# Side-chain changes in a minibinder against ribosomal protein bL25

The target is large ribosomal subunit protein bL25 from Gammaproteobacteria.

Target sequence: MSKETFKIEASVRDDLGKGASRRLRREGNVPAIVYGGKKAPVSLTINHNELLKHLDHEAFFSHILELNVDGETDEVVLRDLHRHPYKNTVVLHADFQRITRGQKMRMNVPLHFENREESKGAKAGGVVSVIHNEVEIECLPRQLPEYLTIDLADLDVNESIHLSEIKLPEGISIPELALGEEHDVAVVAIHPPKVEKEEEPEEAEEPEAAGGEEEKGEEES

Starting binder sequence: DEIFLKLLSKKQQDQLLELAGQTPKTTQETVKIIEKNIKNEEIIQEAYIIVYIILKIATKIQIIIDQ

The two are predicted to dock like this:
């Protein structure tokens, strides 16, 4: 198993006055905060381009990172990332949480769907609909997987796979399931294909803040 | 663009910027006092959470004002 360790260099940020974020942008830097781990929060400066390179990797959002603050190294995870609403390549701030090796942590990990085209539903002409592409898990830091795999081979049309059906490595749980059976939501389903294209002149409605996944109707064109 | 000017008066923008500049500094001084004078671990950790929240809000306000 190839292990890649994401390393982030940061310095303590002491320029917190008026215009500080503008000066950081001129220097090519991003304001950040590290917190947790039974230590005081620290305001940080991180190089924007170096951070941006890490953001190209899906694993960055689901791995334990090595954060070096002026020579002192902490193990952290990325907890919040704020990008510019119009300039997708501009990061406005980032937050990191220190982890403790003996303490369980919660983390969103991506879901990888295998045998998608070889599934019973897809062979029957069904459309695979991914409802959630990640899931929140709880585990010790040592047990944190890079992703979880869901096998679609036996999934047929009008069937779905729920959170409870995800194969979990030992020591990993899904906290959402502990809230009750109502929280055992579907993460992927196969639907029958749409038969007719309805082309009424519709305005593109704005997406809901709750993240309605309406783009599926557009993929058939 | 003009959205920020429309949401806030110039006086309000100046007041928010001044508060943002003072809040992070005051928070750091408060952390030093907490670490020096408080020995109860649970109280310290709760104080650190509050400090983090204040620092994050101040940083977000600073970013909005500076745009």
């Amino acid at each position: 198993m190839s292990k890649e360790t994401f390393k982030i260099e940061a310095s303590v940020r002491d320029d917190l006055g008026k215009g500080a974020s503008r000066r950081l942008r001129r220097e090519g830097n991003v304001p950040a905060i590290v917190y947790g781990g039974k230590k005081a929060p620290v305001s940080l400066t991180i190089n924007h381009n170096e951070l941006l390179k890490h953001l190209d990797h899906e694993a960055f959002f689901s791995h334990i990172l090595e954060l070096n603050v002026d020579g002192e190294t902490d193990e952290v995870v990325l907890r919040d990332l704020h990008r510019h609403p119009y300039k997708n390549t501009v990061v406005l701030h980032a937050d990191f949480q220190r982890i403790t090796r003996g303490q369980k942590m919660r983390m969103n990990v991506p879901l990888h769907f295998e045998n998608r085209e070889e599934s019973k539903g897809a062979k029957a002409g069904g459309v695979v609909s991914v409802i959630h592409n990640e899931v929140e898990i709880e585990c010790l830091p040592r047990q944190l997987p890079e992703y979880l795999t869901i096998d679609l081979a036996d999934l047929d049309v009008n069937e779905s796979i729920h959170l409870s059906e995800i194969k979990l490595p030992e020591g990993i749980s899904i906290p959402e399931l502990a809230l009750g059976e109502e929280h055992d939501v579907a993460v992927v389903a196969i639907h029958p294909p749409k038969v007719e294209k309805e082309e009424e002149p519709e305005e593109a409605e704005e997406p809901e803040a709750a993240g309605g996944e309406e783009e599926k109707g557009e993929e058939e064109s | 663009d003009e959205i920020f000017l429309k949401l806030l008066s110039k006086k309000q923008q100046d007041q928010l910027l001044e508060l943002a500049g003072q809040t992070p500094k005051t928070t750091q001084e408060t952390v030093k006092i907490i670490e020096k004078n408080i020995k109860n671990e649970e109280i310290i950790q709760e104080a650190y959470i509050i400090v983090y929240i204040i620092l994050k809000i101040a940083t977000k306000i600073q970013i909005i004002i500076d745009q």

All structures and binding outcomes described here are computed predictions, and none has been measured.

Round 1. L55G removes a side chain in the binder's third helix that only grazes target Ile33 and Ser43. Predicted binding is about the same, and the starting sequence remains the working design. Gly55 has no steady contact, while binder Thr27 gains contacts with target Pro41 and Ser43, which may offset the loss.

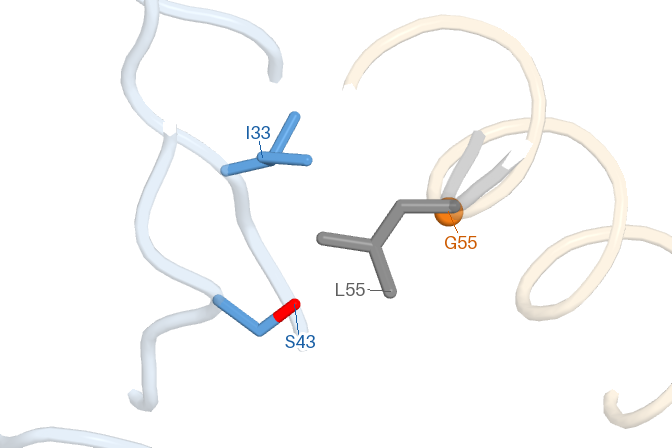
L55G beside target Ile33 and Ser43, with the old side chain in gray, the new residue in orange and target residues in blue. Only one of the repeated predictions is pictured each time, with dashes for its possible hydrogen bonds; the description keeps to bonds found in a majority of the models.

Round 2. K60M replaces a third-helix lysine that rests against target His93. Predicted binding is stronger, and Met60 enters the working design. The methionine just brushes target His82, and binder Gln62 gains a hydrogen bond to target Arg13. An uncharged chain may sit more easily near these histidines, since partly burying an unpaired charge is costly.

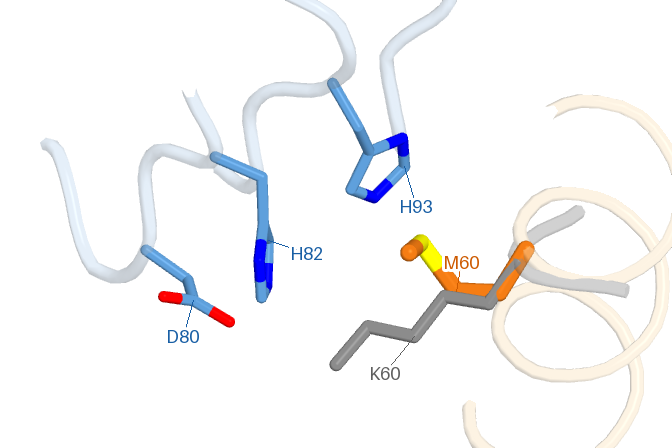
K60M with target Asp80, His82 and His93.

Round 3. In the second helix, D14S replaces an aspartate in faint contact with target Lys18. The variant is predicted to bind more weakly and is set aside. Ser14 has no lasting partner, and binder Gln62 trades target Arg13 for the Gly17 backbone. Contacts with target Ala40 and Pro41 also lapse. The aspartate's charge may attract Lys18 even without close contact.

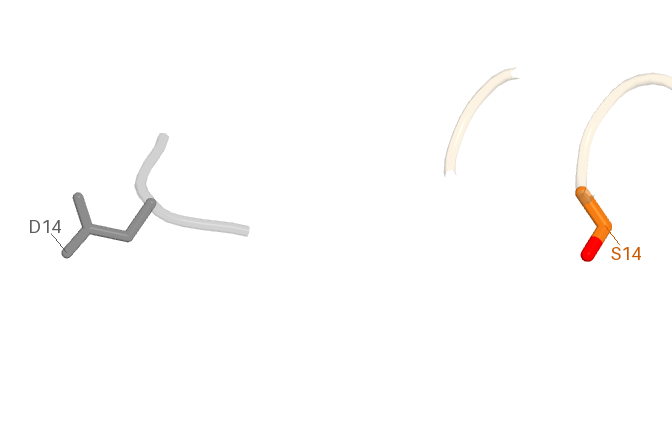
D14S, with the old binder laid onto the new pose and no target residue close enough to draw.

Round 4. Y52V changes a third-helix tyrosine that lies against target Ile33, Tyr35, Pro41 and Asp95 and hydrogen-bonds to that aspartate. Predicted binding is far weaker, so Tyr52 stays. The variant cannot be placed reliably on the target. Valine probably fails to span this largely nonpolar patch, and it has no hydroxyl for Asp95.

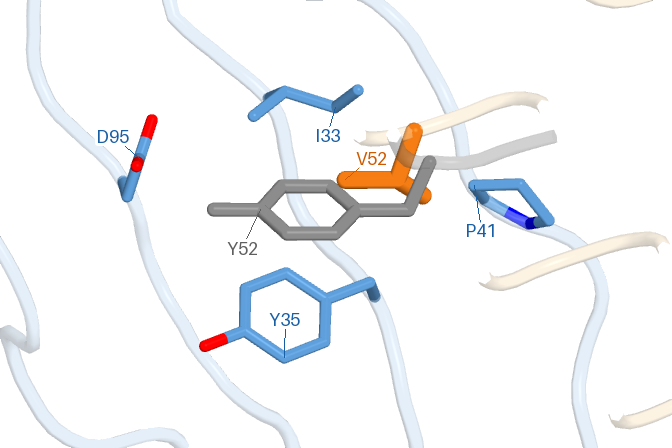
Y52V with target Ile33, Tyr35, Pro41 and Asp95.

Round 5. L17M exchanges a second-helix leucine that leans on target Lys18 for an unbranched side chain. The result is weaker predicted binding, and leucine is retained. Met17 makes no steady contact, and the hydrogen bond to target Arg13 passes from binder Gln62 to Thr59. The more flexible methionine may settle less well against the lysine's hydrocarbon stem.

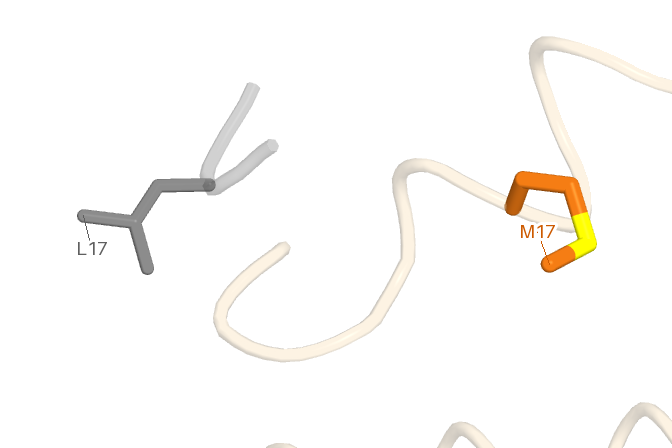
L17M, with the old binder superposed on the new pose and no target residue within drawing range.

Round 6. D14Y puts an aromatic ring in place of the aspartate that skims target Lys18. Binding is predicted to be weaker, and Asp14 stays. Tyr14 finds no stable partner, binder Ile63 loses target His93, and target Arg13 again switches from binder Gln62 to Thr59. Since a small and a large neutral residue both fare worse, the missing charge is a plausible common cause.

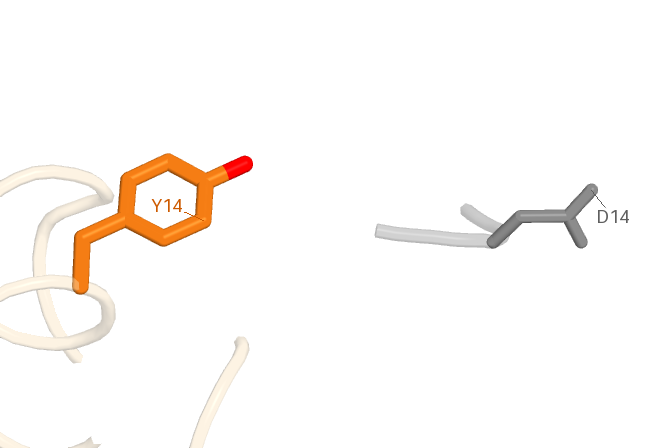
D14Y, with the old binder overlaid on the new pose and no target residue near enough to show.

Round 7. E41I/Q62H alters two third-helix residues: Glu41, which lightly touches target Lys38, and Gln62, which hydrogen-bonds to target Arg13. Predicted binding becomes far weaker, and neither change is kept. No dependable bound arrangement emerges. Losing an acid near Lys38 or disturbing the bond to Arg13 could be responsible, but the effects cannot be separated.

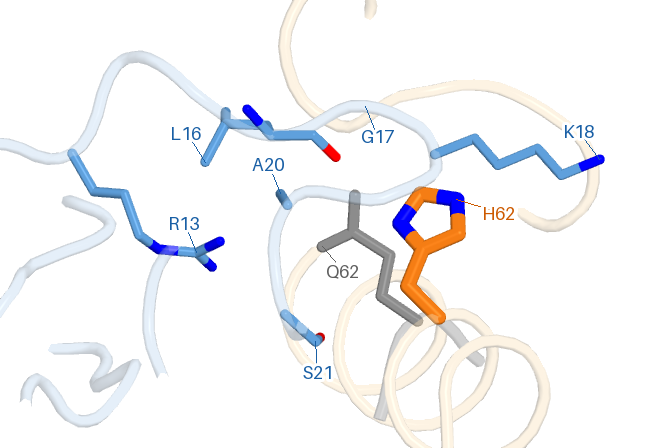
Q62H with target Arg13, Leu16, Gly17, Lys18, Ala20 and Ser21.

Round 8. V51A trims a third-helix valine that sits against target Pro41. This gives stronger predicted binding, and Ala51 is carried forward. Alanine still meets Pro41, while binder Thr59 takes over the hydrogen bond to target Arg13 and binder Gln62 bonds to the backbone of target Leu16 and Gly17. Binder Val31 leaves target Ala40. The smaller side chain may let the helix seat more favorably.

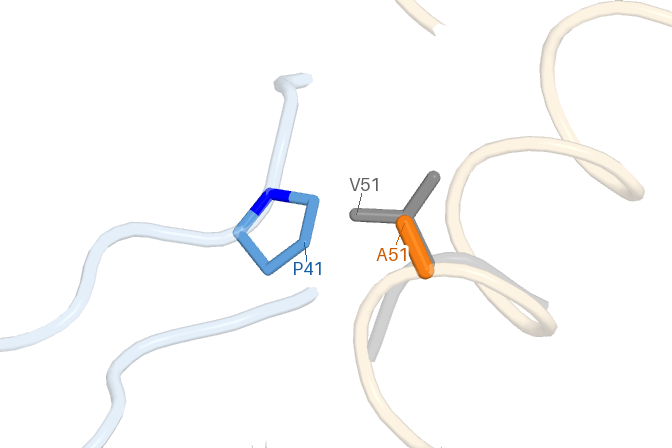
V51A beside target Pro41.

Round 9. Y52A removes the ring that covers target Ile33, Tyr35 and Pro41, along with the hydroxyl bonded to target Asp95. Far weaker binding is predicted, and the working design keeps its tyrosine. The binder's position becomes uncertain, as it does with valine, suggesting that a small nonpolar residue cannot fill this site.

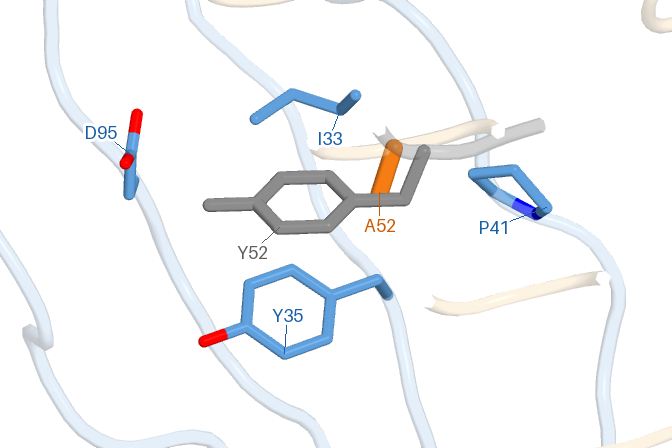
Y52A with target Ile33, Tyr35, Pro41 and Asp95.

Round 10. Y52I/I63M replaces the same tyrosine together with a third-helix isoleucine that contacts target Leu92 and His93. Predicted binding is far weaker, and the pair is dropped. There is no trustworthy complex to inspect. Given the other substitutions of Tyr52, its loss is probably sufficient explanation, so the effect of Met63 remains unknown.

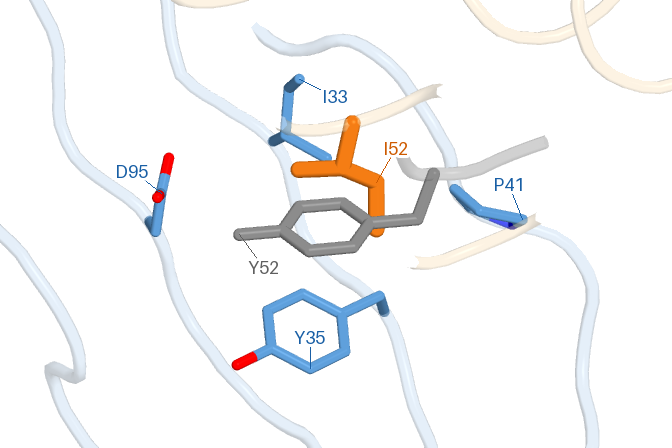
Y52I with target Ile33, Tyr35, Pro41 and Asp95.

Round 11. K56N/D66T neutralizes two third-helix charges. Binder Lys56 touches target Ile33 and forms salt bridges with Asp80 and Asp95. Binder Asp66 pairs with target Arg22 and, through its own backbone, hydrogen-bonds to Arg22 and Arg25. The variant has far weaker predicted binding and is not adopted. Its placement is unreliable. Lost charge pairing is a likely reason, although this round alone cannot say at which position.

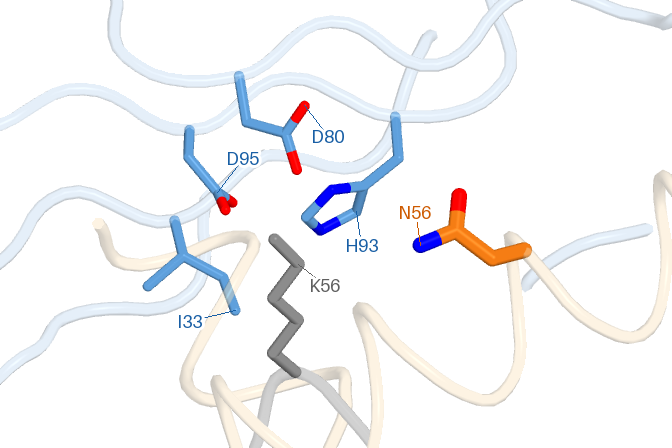
K56N, with the variant laid onto the earlier design's pose beside target Ile33, Asp80, His93 and Asp95.

Round 12. G21L/Y48E changes a second-helix glycine that grazes target Leu16, Gly17 and Lys18, and a third-helix tyrosine lying along the target loop from Lys38 to Pro41. Binding is predicted to be far weaker, so both original residues stay. The prediction settles on no convincing complex. Leucine may crowd the first loop, or glutamate may lack the broad surface the second needs, despite its lysines.

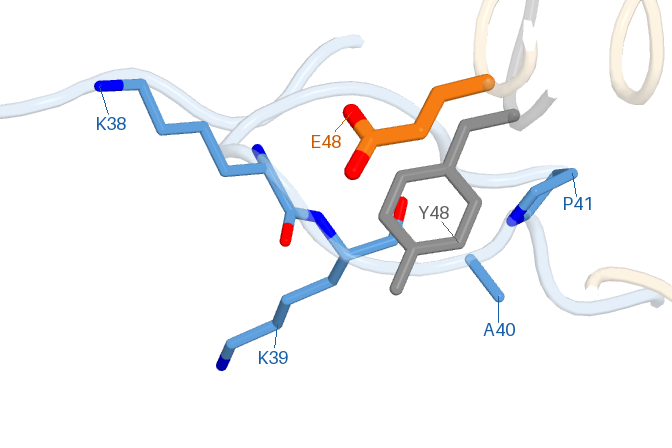
Y48E with target Lys38, Lys39, Ala40 and Pro41.

Round 13. L17I swaps the leucine against target Lys18 for its beta-branched isomer. Predicted binding weakens, and Leu17 remains. Ile17 still touches Lys18, but binder Asp66 loses its salt bridge to target Arg22 and its backbone bond to Arg25, while binder Gln62 gains a bond to target Ser21. Taken with methionine, this suggests that leucine's shape matters, though the local contact does not explain why.

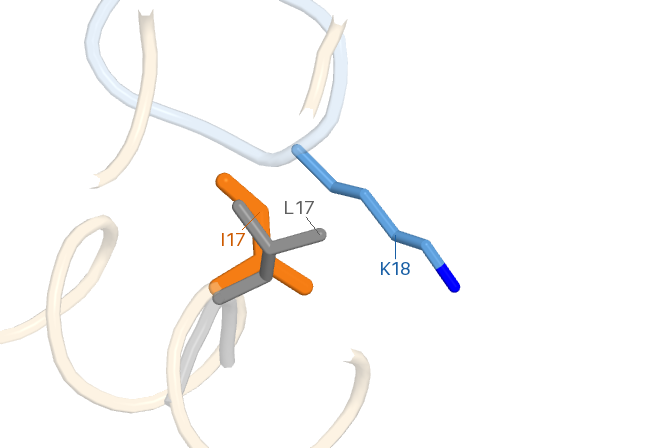
L17I beside target Lys18.

Round 14. P24Y replaces a second-helix proline in contact with target Leu16. Predicted binding is essentially unchanged, as is the working design. Tyr24 keeps the Leu16 contact and hydrogen-bonds to target Ser43 and the Arg13 backbone. Binder Asp14 gains a salt bridge with target Lys18, while binder Asp66 loses its own with target Arg22. The added contacts bring no clear benefit, perhaps because gains and losses cancel.

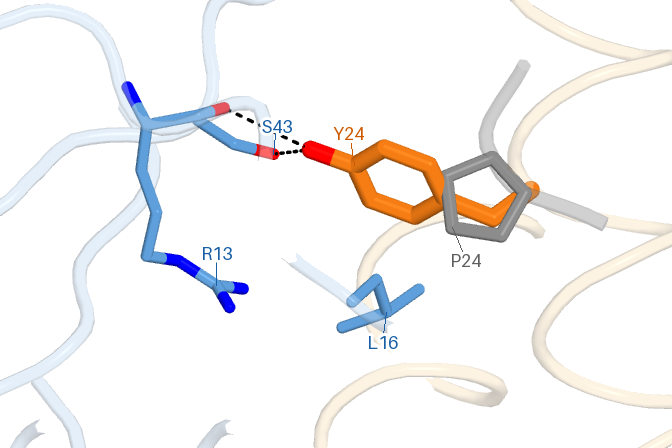
P24Y with target Arg13, Leu16 and Ser43.

Round 15. P24I/Q62E changes that proline beside target Leu16 and the glutamine bonded to the backbone of target Leu16 and Gly17. Stronger binding is predicted, and both changes join the working design. Ile24 still meets Leu16, while Glu62 keeps the Gly17 bond and forms a salt bridge with target Arg13, which binder Thr59 releases. Binder Asp14 also pairs with target Lys18, and binder Ile63 reaches target Pro31. The new charge pairs may explain the gain, but neither change is tested alone.

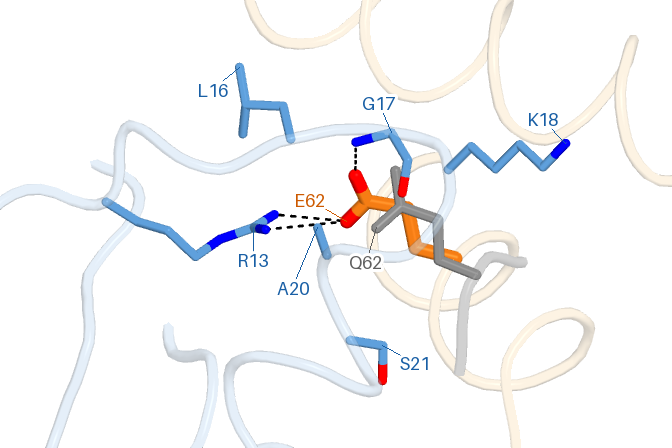
Q62E with target Arg13, Leu16, Gly17, Lys18, Ala20 and Ser21.

Round 16. E62K reverses the charge of the glutamate that engages target Arg13 and Gly17. Predicted binding is weaker, and Glu62 is kept. Lys62 loses both partners and instead hydrogen-bonds to the backbone of target Asp15. This supports the inference that an acid suits the neighborhood of Arg13 better than a base.

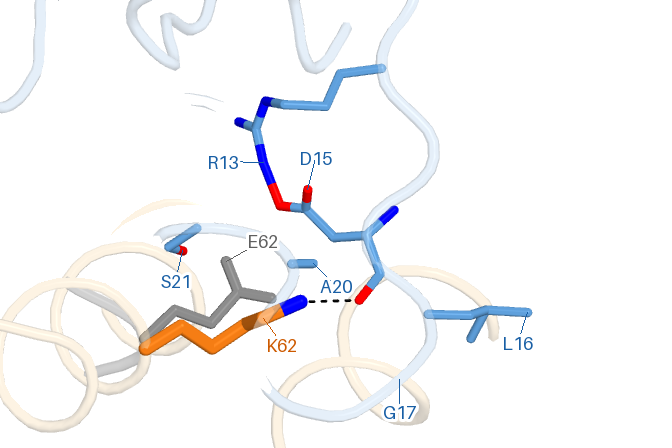
E62K with target Arg13, Asp15, Leu16, Gly17, Ala20 and Ser21.

Round 17. Q28S shortens a second-helix glutamine in marginal contact with target Ser43. Little changes in predicted binding, and Gln28 stays. Ser28 has no steady contact. Elsewhere, binder Leu17 and Glu62 release target Lys18 and Gly17 respectively, while binder Glu18 bonds to the Lys18 backbone. Position 28 appears to be peripheral.

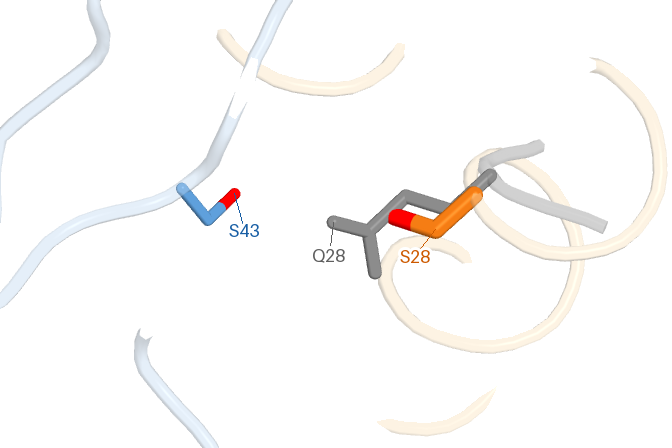
Q28S beside target Ser43.

Round 18. D66T, now alone, replaces the aspartate that forms a salt bridge with target Arg22 and hydrogen bonds with Gly19 and Arg25. Predicted binding holds about level, and the working design retains Asp66. Thr66 gives up the salt bridge and the Gly19 bond but still rests on Arg22 and bonds to Arg25 through both backbone and side chain, which may compensate. This points to K56N as the likelier cause in round 11, although the surrounding sequence now differs.

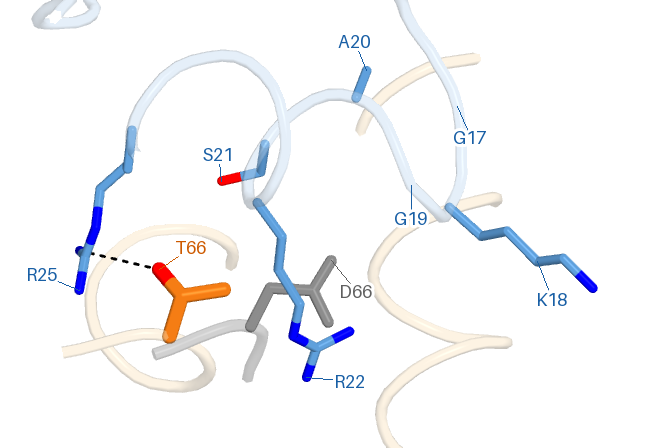
D66T with target Gly17 through Arg22, and Arg25.

The best design overall is the one reached in round 15. It carries P24I/V51A/K60M/Q62E, its interface is modelled with confidence, and its predicted binding is far stronger than that of the starting design.

Final binder sequence: DEIFLKLLSKKQQDQLLELAGQTIKTTQETVKIIEKNIKNEEIIQEAYIIAYIILKIATMIEIIIDQ

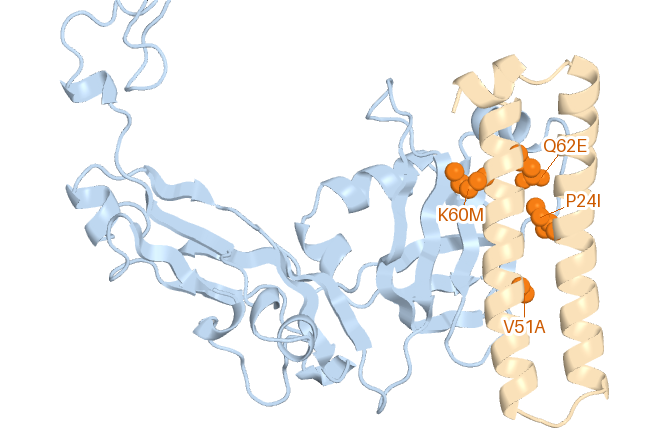
The whole final complex, with the target in pale blue, the binder in pale orange and side chains that differ from the start as orange spheres.

The predictions favor a binder whose third helix carries most of the interface. The clearest requirement is Tyr52, with its ring over target Ile33, Tyr35 and Pro41 and its hydroxyl at Asp95. Binder Lys56, bridging target Asp80 and Asp95, and binder Tyr48, along the target's Lys38 loop, also appear important, though both are changed only in pairs. Position 51 does better with a small alanine, and position 60 with an uncharged methionine near the target histidines. Binder Ile63 supplies nonpolar contact with target Pro31, Leu92 and His93.

Along the target's basic stretch from Arg13 to Arg25, the predictions favor acids at binder positions 14 and 62 and leucine at 17. Positions 24, 28, 55 and 66 tolerate the substitutions tried. The changes to avoid are an aliphatic residue at 52, loss of the charge at 14 and probably at 56, a positive charge at 62, and even conservative replacement of Leu17 by methionine or isoleucine.